Designing a minibinder against a Clostridium IrrE-like protein

The target is an IrrE N-terminal-like domain-containing protein from Clostridium, and the sequence used here may be just one domain of it. The site is a set of strands and adjoining loops, with exposed hydrophobic side chains and a few charged ones.

Target sequence: MGYERIVKNANEIIQTFGTKDPFIISEKLGIPIIYREYGSAIKGYCIKIFDKLHIVINSNFNLKAQKIICAHELGHALLHTEFLHPIFTASFDEGGNSELEHEANIFALALLLDEKSLNIKISDMSNYLIMGIFNDNLKI

The starting design, an 86-residue minibinder: LSKKFMLSGSEGVKEFIEEAEEKSKENPELIEGYIKGAQNYISFLESLLARFDEEEEPDTVEGLKEDIEDWKKVLKELRKIRRRLQ

The predicted pose of the binder on its target:
Amino acid sequence: MGYERIVKNANEIIQTFGTKDPFIISEKLGIPIIYREYGSAIKGYCIKIFDKLHIVINSNFNLKAQKIICAHELGHALLHTEFLHPIFTASFDEGGNSELEHEANIFALALLLDEKSLNIKISDMSNYLIMGIFNDNLKI
Amino acid sequence: LSKKFMLSGSEGVKEFIEEAEEKSKENPELIEGYIKGAQNYISFLESLLARFDEEEEPDTVEGLKEDIEDWKKVLKELRKIRRRLQ
């Protein structure tokens, strides 16, 4: 499994760009960010439009939540573009995409939080635990 | 920070269509890429829409339907461009 590698990649990105801010990182990587207003059921998504990856963020969420959403979608943009079907929905894999979501959440948490502030290695965290941390910070 | 790009709304759609036509006159192969890209995004939006119940998530369904309608208009204009280039 590549969770330790994902955390390492997030740290390398922070070192390379001198920032943890996923909006700035996305801009520096040439990944456009599009804001849409949806109901709360859609936080965001990563999609290829005209052969370029885009991050779509629901702007009805507050700015703190938008940062978490952006980091999650940036994880998809960086880790999952190598698949034959680069569209991120649960529908492109028969068993759902819980593993891909877990990987994106590992990336997002590693980007946004200092591992030293945690009592457990990020690479060892279940998706359930990470979602709990995000939900405490995404309260809408 | 990041520059917002809105493809919904008449101004964004119009500018995109004008750019697509101009570039496709120089390289006709690009029009097929534009059409395929629009089709793929519409298909994605439709698959996403199917995951929501209008009674439970009316604002989400409305937003997705609006995006689909906008991009269907884009697709229609791209097909007109292709016909002019043939």

All the structures and binding effects described here are computed, with none measured in a lab.

At the start, the binder's second helix lays Y41, F44 and L48 across the target's I42, Y45, I47 and I49. Its third helix meets the target's R36 and the loop from Y38 to I42, while binder residues F16, Y34 and W71 gather around the target's F50. Each round makes one or more substitutions in the best design so far and is judged against it.

What does E57D do to a binder loop glutamate that rests against the target's A41? Predicted binding is essentially unchanged, so the starting design stays. The pose shifts and the shorter aspartate only grazes A41, which suggests that this contact matters little.

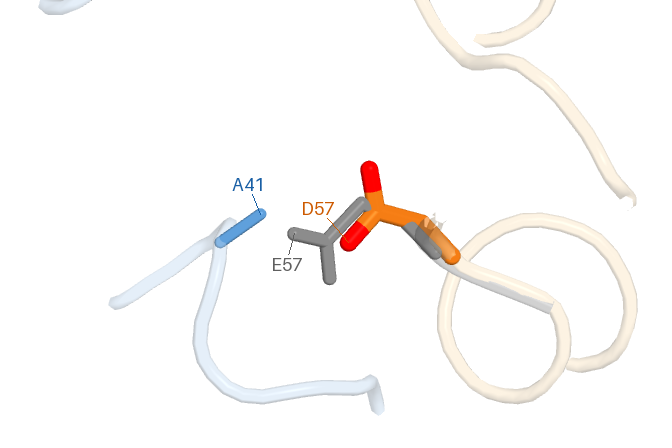
E57D beside the target's A41, with the old side chain gray, the new one orange and the target's residue blue. The close-ups each come from a single predicted structure, whose polar contacts are dashed; the discussion ignores those that don't recur across predictions.

What happens with L45Q and S47P, both in the second helix? The binder's L45 just brushes the target's Y45, and S47 has no lasting contact. The pair brings a large predicted loss and is dropped. No reliable pose emerges. Proline lacks the backbone hydrogen a helix needs, and glutamine may disturb the binder's own packing, so either could be responsible.

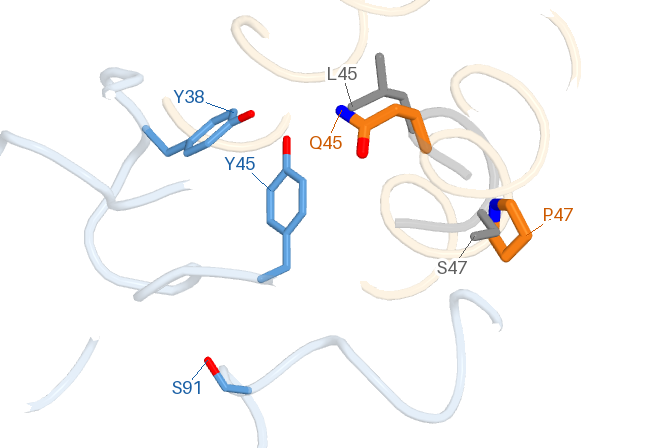
L45Q and S47P, with the target's Y38, Y45 and S91.

How do E32D, S47K and D59E fare together? Of the old residues, only D59 reaches the target, lightly, at G39. The predicted effect is positive, and all three substitutions carry forward. The new side chains make no closer contact than the old, though the binder's L7 now settles against the target's I34. The contacts do not reveal which substitution helps.

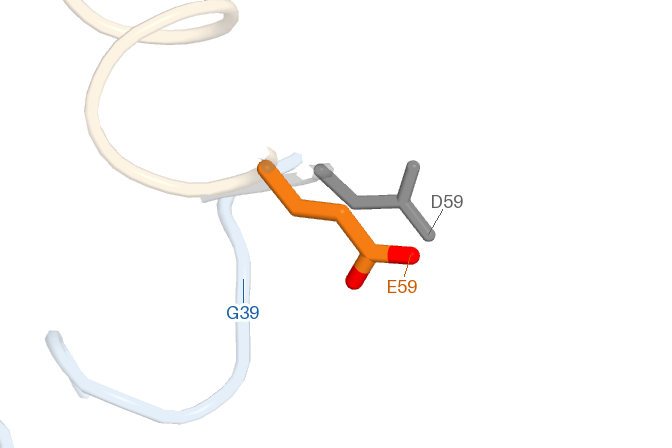
D59E next to the target's G39.

What about G37Y, F52Q and T60F? The binder's G37 skims the target's I49 and F50, while F52 and T60 both lean on the target's A41 and I42. This set is predicted to impair binding severely and is discarded. The binder can no longer be placed with confidence. The added rings may crowd the interface, and glutamine may be a poor replacement for phenylalanine's hydrophobic surface.

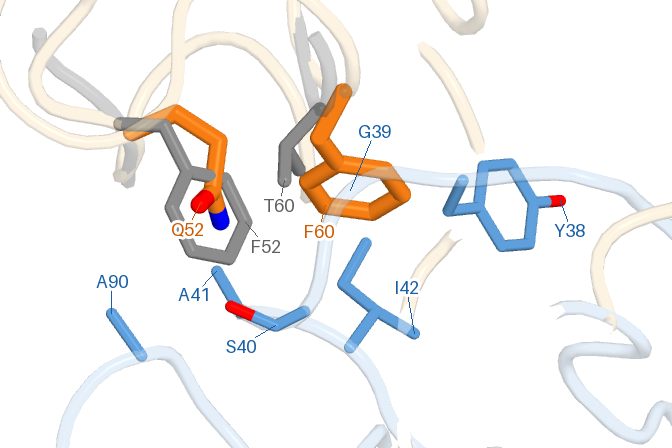
T60F and F52Q laid onto the earlier design's pose, with the target's Y38 to I42 and A90.

What does M6K change in the binder's strand, where methionine lies against the target's Y35? It is predicted to diminish binding, so methionine stays. The lysine holds no steady contact with the target, plausibly because its charged tip favors water over this surface.

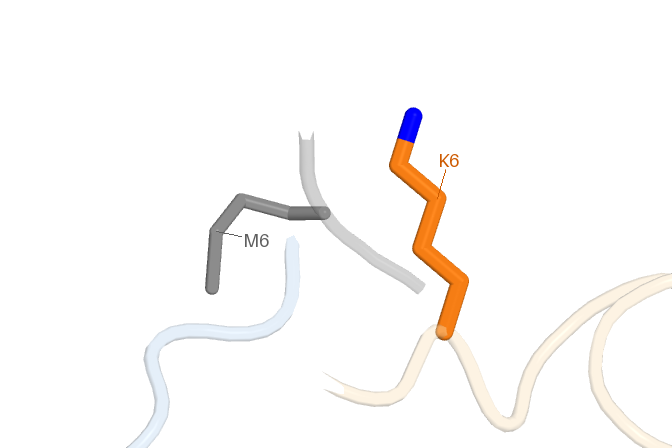
M6K, with the old binder laid onto the new pose.

Where do Y34N, E57V and D67E lead? The binder's Y34 touches the target's F50, and E57 its A41. D67 forms a salt bridge with the target's R36, and both packs against and hydrogen bonds to its Y38. The predicted effect is strongly negative, and none is kept. With no trustworthy pose, the cause is uncertain, but losing the ring at 34 and lengthening the well-connected aspartate are both reasonable suspects.

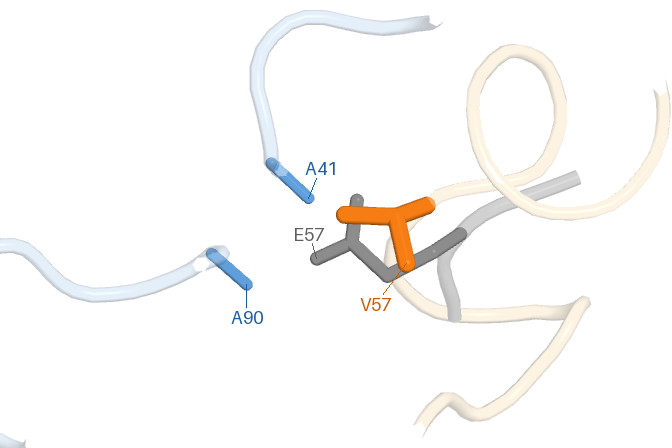
E57V laid onto the earlier design's pose, with the target's A41 and A90.

What comes of pairing F16K with T60I? The binder's F16 sits against the target's F50, and T60 against its A41 and I42. The result is a large predicted loss, and the pair is set aside. Both new residues keep those partners, and isoleucine also reaches the target's G39. Other contacts form, but the binder's E57 and D67 stop packing against the target's A41 and Y38, respectively. A charge placed among aromatic rings could be costly, as could removing threonine's hydroxyl.

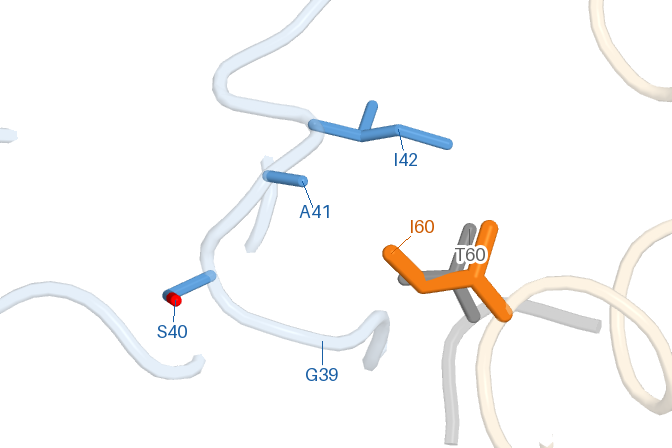
T60I with the target's G39, S40, A41 and I42.

How does the design respond to S8P and G33E? The binder's S8 lightly touches the target's Y35 and R36, and G33 grazes its F50. The predicted effect is about neutral, so neither is adopted. In a shifted pose, P8 makes a backbone hydrogen bond to the target's R36 and the binder's strand gains contacts, while its Y34 and W71 leave the target's F50. The gains and losses may simply cancel.

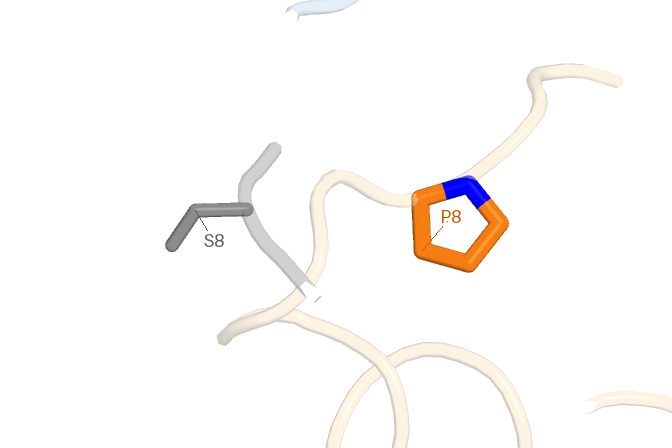
S8P, with the old binder superposed on the new pose.

What follows from L7F, F44R and R51K? The binder's L7 rests on the target's I34, F44 covers its Y45 and I47, and R51 just reaches its P86 and T89. The trio is predicted to impair binding and is not kept. The pose moves, leaving F7 and K51 without steady partners. R44 keeps I47 and hydrogen bonds to the backbone of the target's H85, but neither it nor the binder's L48 packs against Y45 now. Poorer cover of that ring may contribute to the loss.

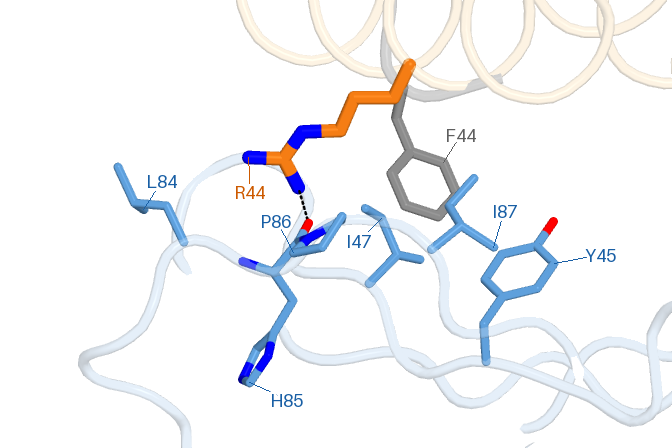
F44R with the target's Y45, I47 and L84 to I87.

What does L64W do on its own, at a third-helix leucine nestled against the target's Y38 and I42? It is predicted to diminish binding sharply, and leucine stays. No dependable pose is found, most likely because tryptophan is too bulky for the space.

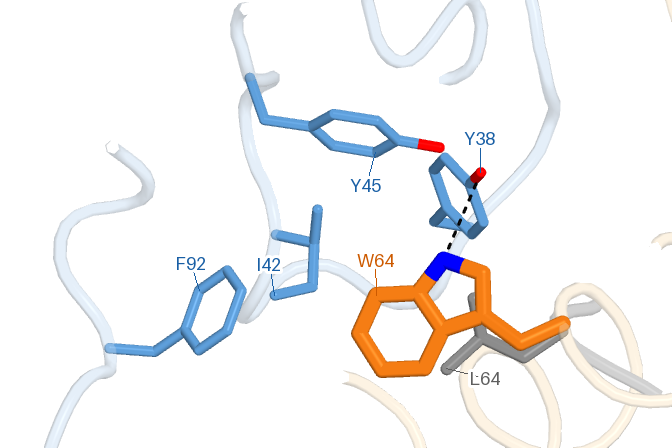
L64W with the target's Y38, I42, Y45 and F92.

What happens when S8N comes with F16Y? The binder's S8 still only brushes the target's Y35 and R36, and F16 lies against its F50. The answer is a large predicted gain, making this the best design so far. The pose shifts, Y16 packs against the target's I49, and N8 skims its I34 and Y35. The binder's G9 gains a backbone-to-backbone hydrogen bond with Y35, and its E19 forms a salt bridge with the target's K52, though close to the like-charged D51. The binder's L7 and W71 let go of the target's I34 and F50. A better overall seating may explain the gain, but neither substitution can be credited alone.

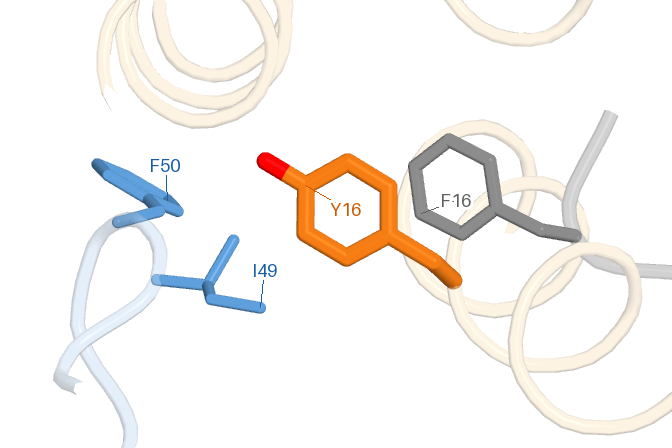
F16Y with the target's I49 and F50.

How about R51K with L64A? The binder's R51 now has no stable contact, and L64 still meets the target's Y38 and I42. Predicted binding holds roughly level, so the best design so far stands. K51 stays out of contact, and alanine only grazes Y38. Set beside L64W, this suggests that position 64 tolerates losing bulk far better than gaining it.

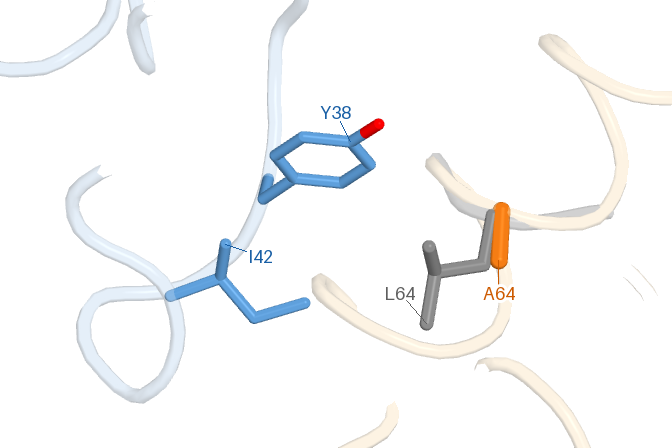
L64A with the target's Y38 and I42.

What does Y34W do where the binder's tyrosine leans on the target's F50? The predicted effect is negative, and tyrosine is retained. Tryptophan still contacts F50, but elsewhere a salt bridge between the binder's D70 and the target's R36 disappears. So does the presumably unfavorable approach of the binder's E19 to the target's D51, leaving no clear explanation in the contacts.

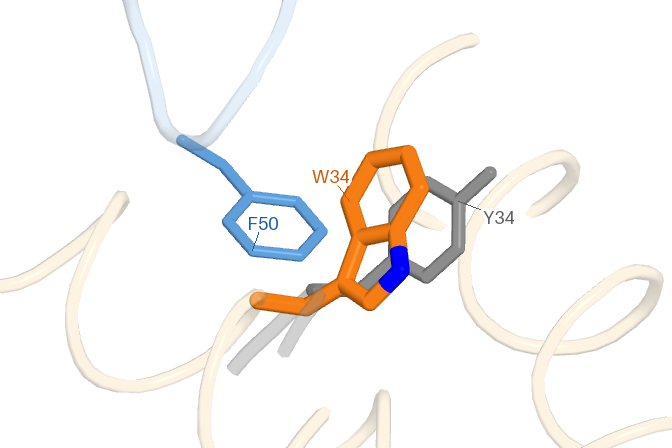
Y34W beside the target's F50.

What is the effect of combining L7F, E19H and T60F? The binder's L7 lightly touches the target's I33 and Y35, and E19 pairs with its K52 near D51. T60 packs against the target's A41 and I42 and hydrogen bonds to the Y38 backbone through both its own backbone and its side chain. The combination gives a large predicted loss and is rejected. No convincing pose remains. Phenylalanine cannot replace threonine's hydroxyl, and histidine probably weakens the salt bridge, but the effects cannot be separated.

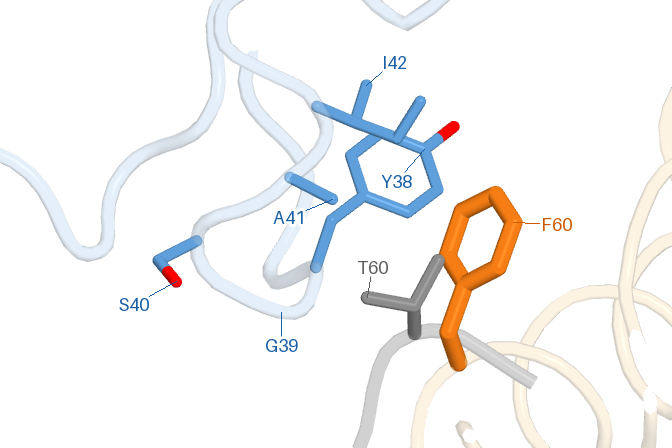
T60F with the target's loop from Y38 to I42.

What does G12A do at a first-helix glycine with no lasting hold on the target? It is predicted to boost binding and is carried forward. The new methyl group packs against the target's I34, although the binder's G9 loses its hydrogen bond with the target's Y35, and D70 its salt bridge with the target's R36. The hydrophobic contact probably helps, and alanine may also steady the helix.

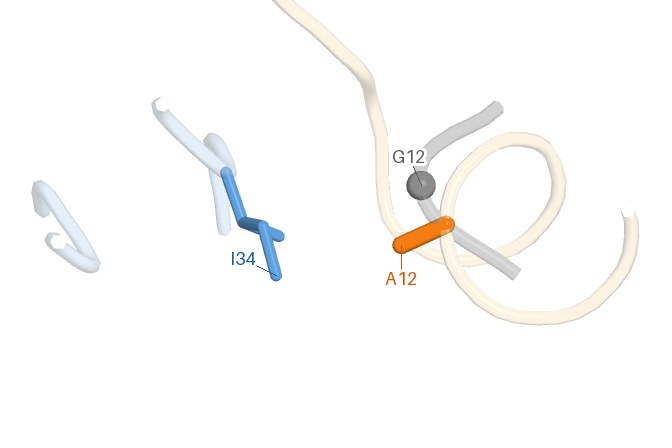
G12A beside the target's I34.

What does M6E do, with the binder's methionine now lying against the target's F23 and Y35? There is no appreciable predicted change, and methionine stays. Glutamate packs against the target's I33 and Y35 and hydrogen bonds to Y35. The binder's T60 moves its hydrogen bond from the backbone of the target's Y38 to that of G39 and leaves A41. Unlike lysine in the earlier design, glutamate stays engaged with Y35, which may be why it is tolerated.

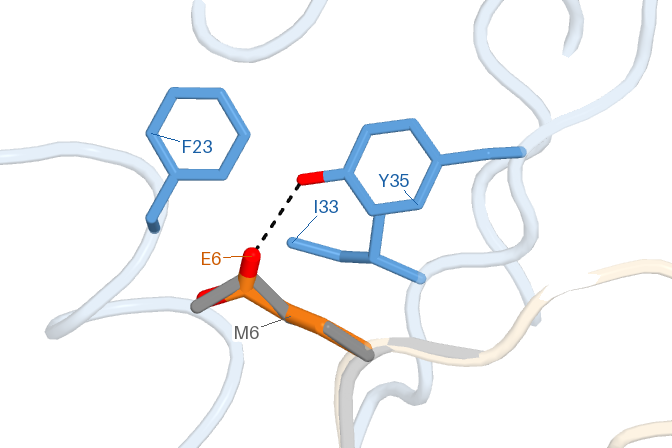
M6E with the target's F23, I33 and Y35.

The best design overall carries S8N, G12A, F16Y, E32D, S47K and D59E. Together they are predicted to improve binding greatly over the start, and the interface is modelled with confidence.

Final sequence: LSKKFMLNGSEAVKEYIEEAEEKSKENPELIDGYIKGAQNYISFLEKLLARFDEEEEPETVEGLKEDIEDWKKVLKELRKIRRRLQ

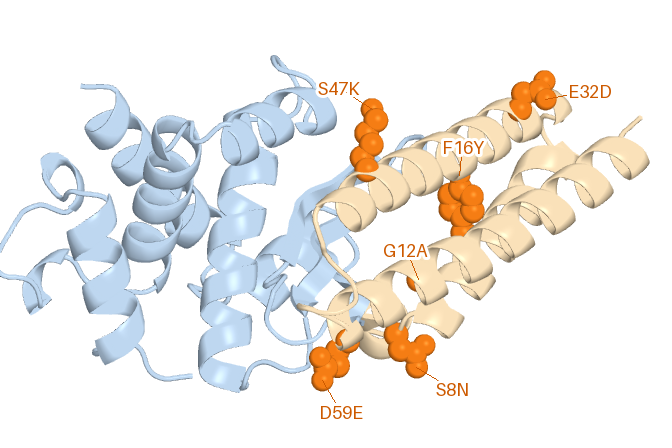
The whole final complex, with the target pale blue, the binder pale orange and the side chains that differ from the start as orange spheres.

The predictions favor a binder that pairs a strand with the target and covers the neighboring hydrophobic surface. The binder's F5 and L7 make backbone hydrogen bonds along the target's I33 to Y35, position 6 does best with a side chain that stays on Y35, and a small alanine at 12 meets the target's I34. Aromatic side chains at binder positions 16, 34, 41, 44 and 71 cover the target's Y45, I47, I49 and F50, while the binder's L48, F52, T60 and L64 surround the target's I42. Around this core, T60 offers a hydroxyl to the target's backbone, and acidic binder residues meet the target's positive charges, E66 and D67 at R36 and E19 at K52. Many of these roles rest on the modelled structure, without a single substitution to test them.

The predictions argue most directly against tryptophan at binder positions 34 or 64 and lysine at 6. Less certainly, because these come with other substitutions, they also disfavor positive charges at 16 or 44, larger hydrophobic residues at 60, phenylalanine at 7 and proline in the second helix.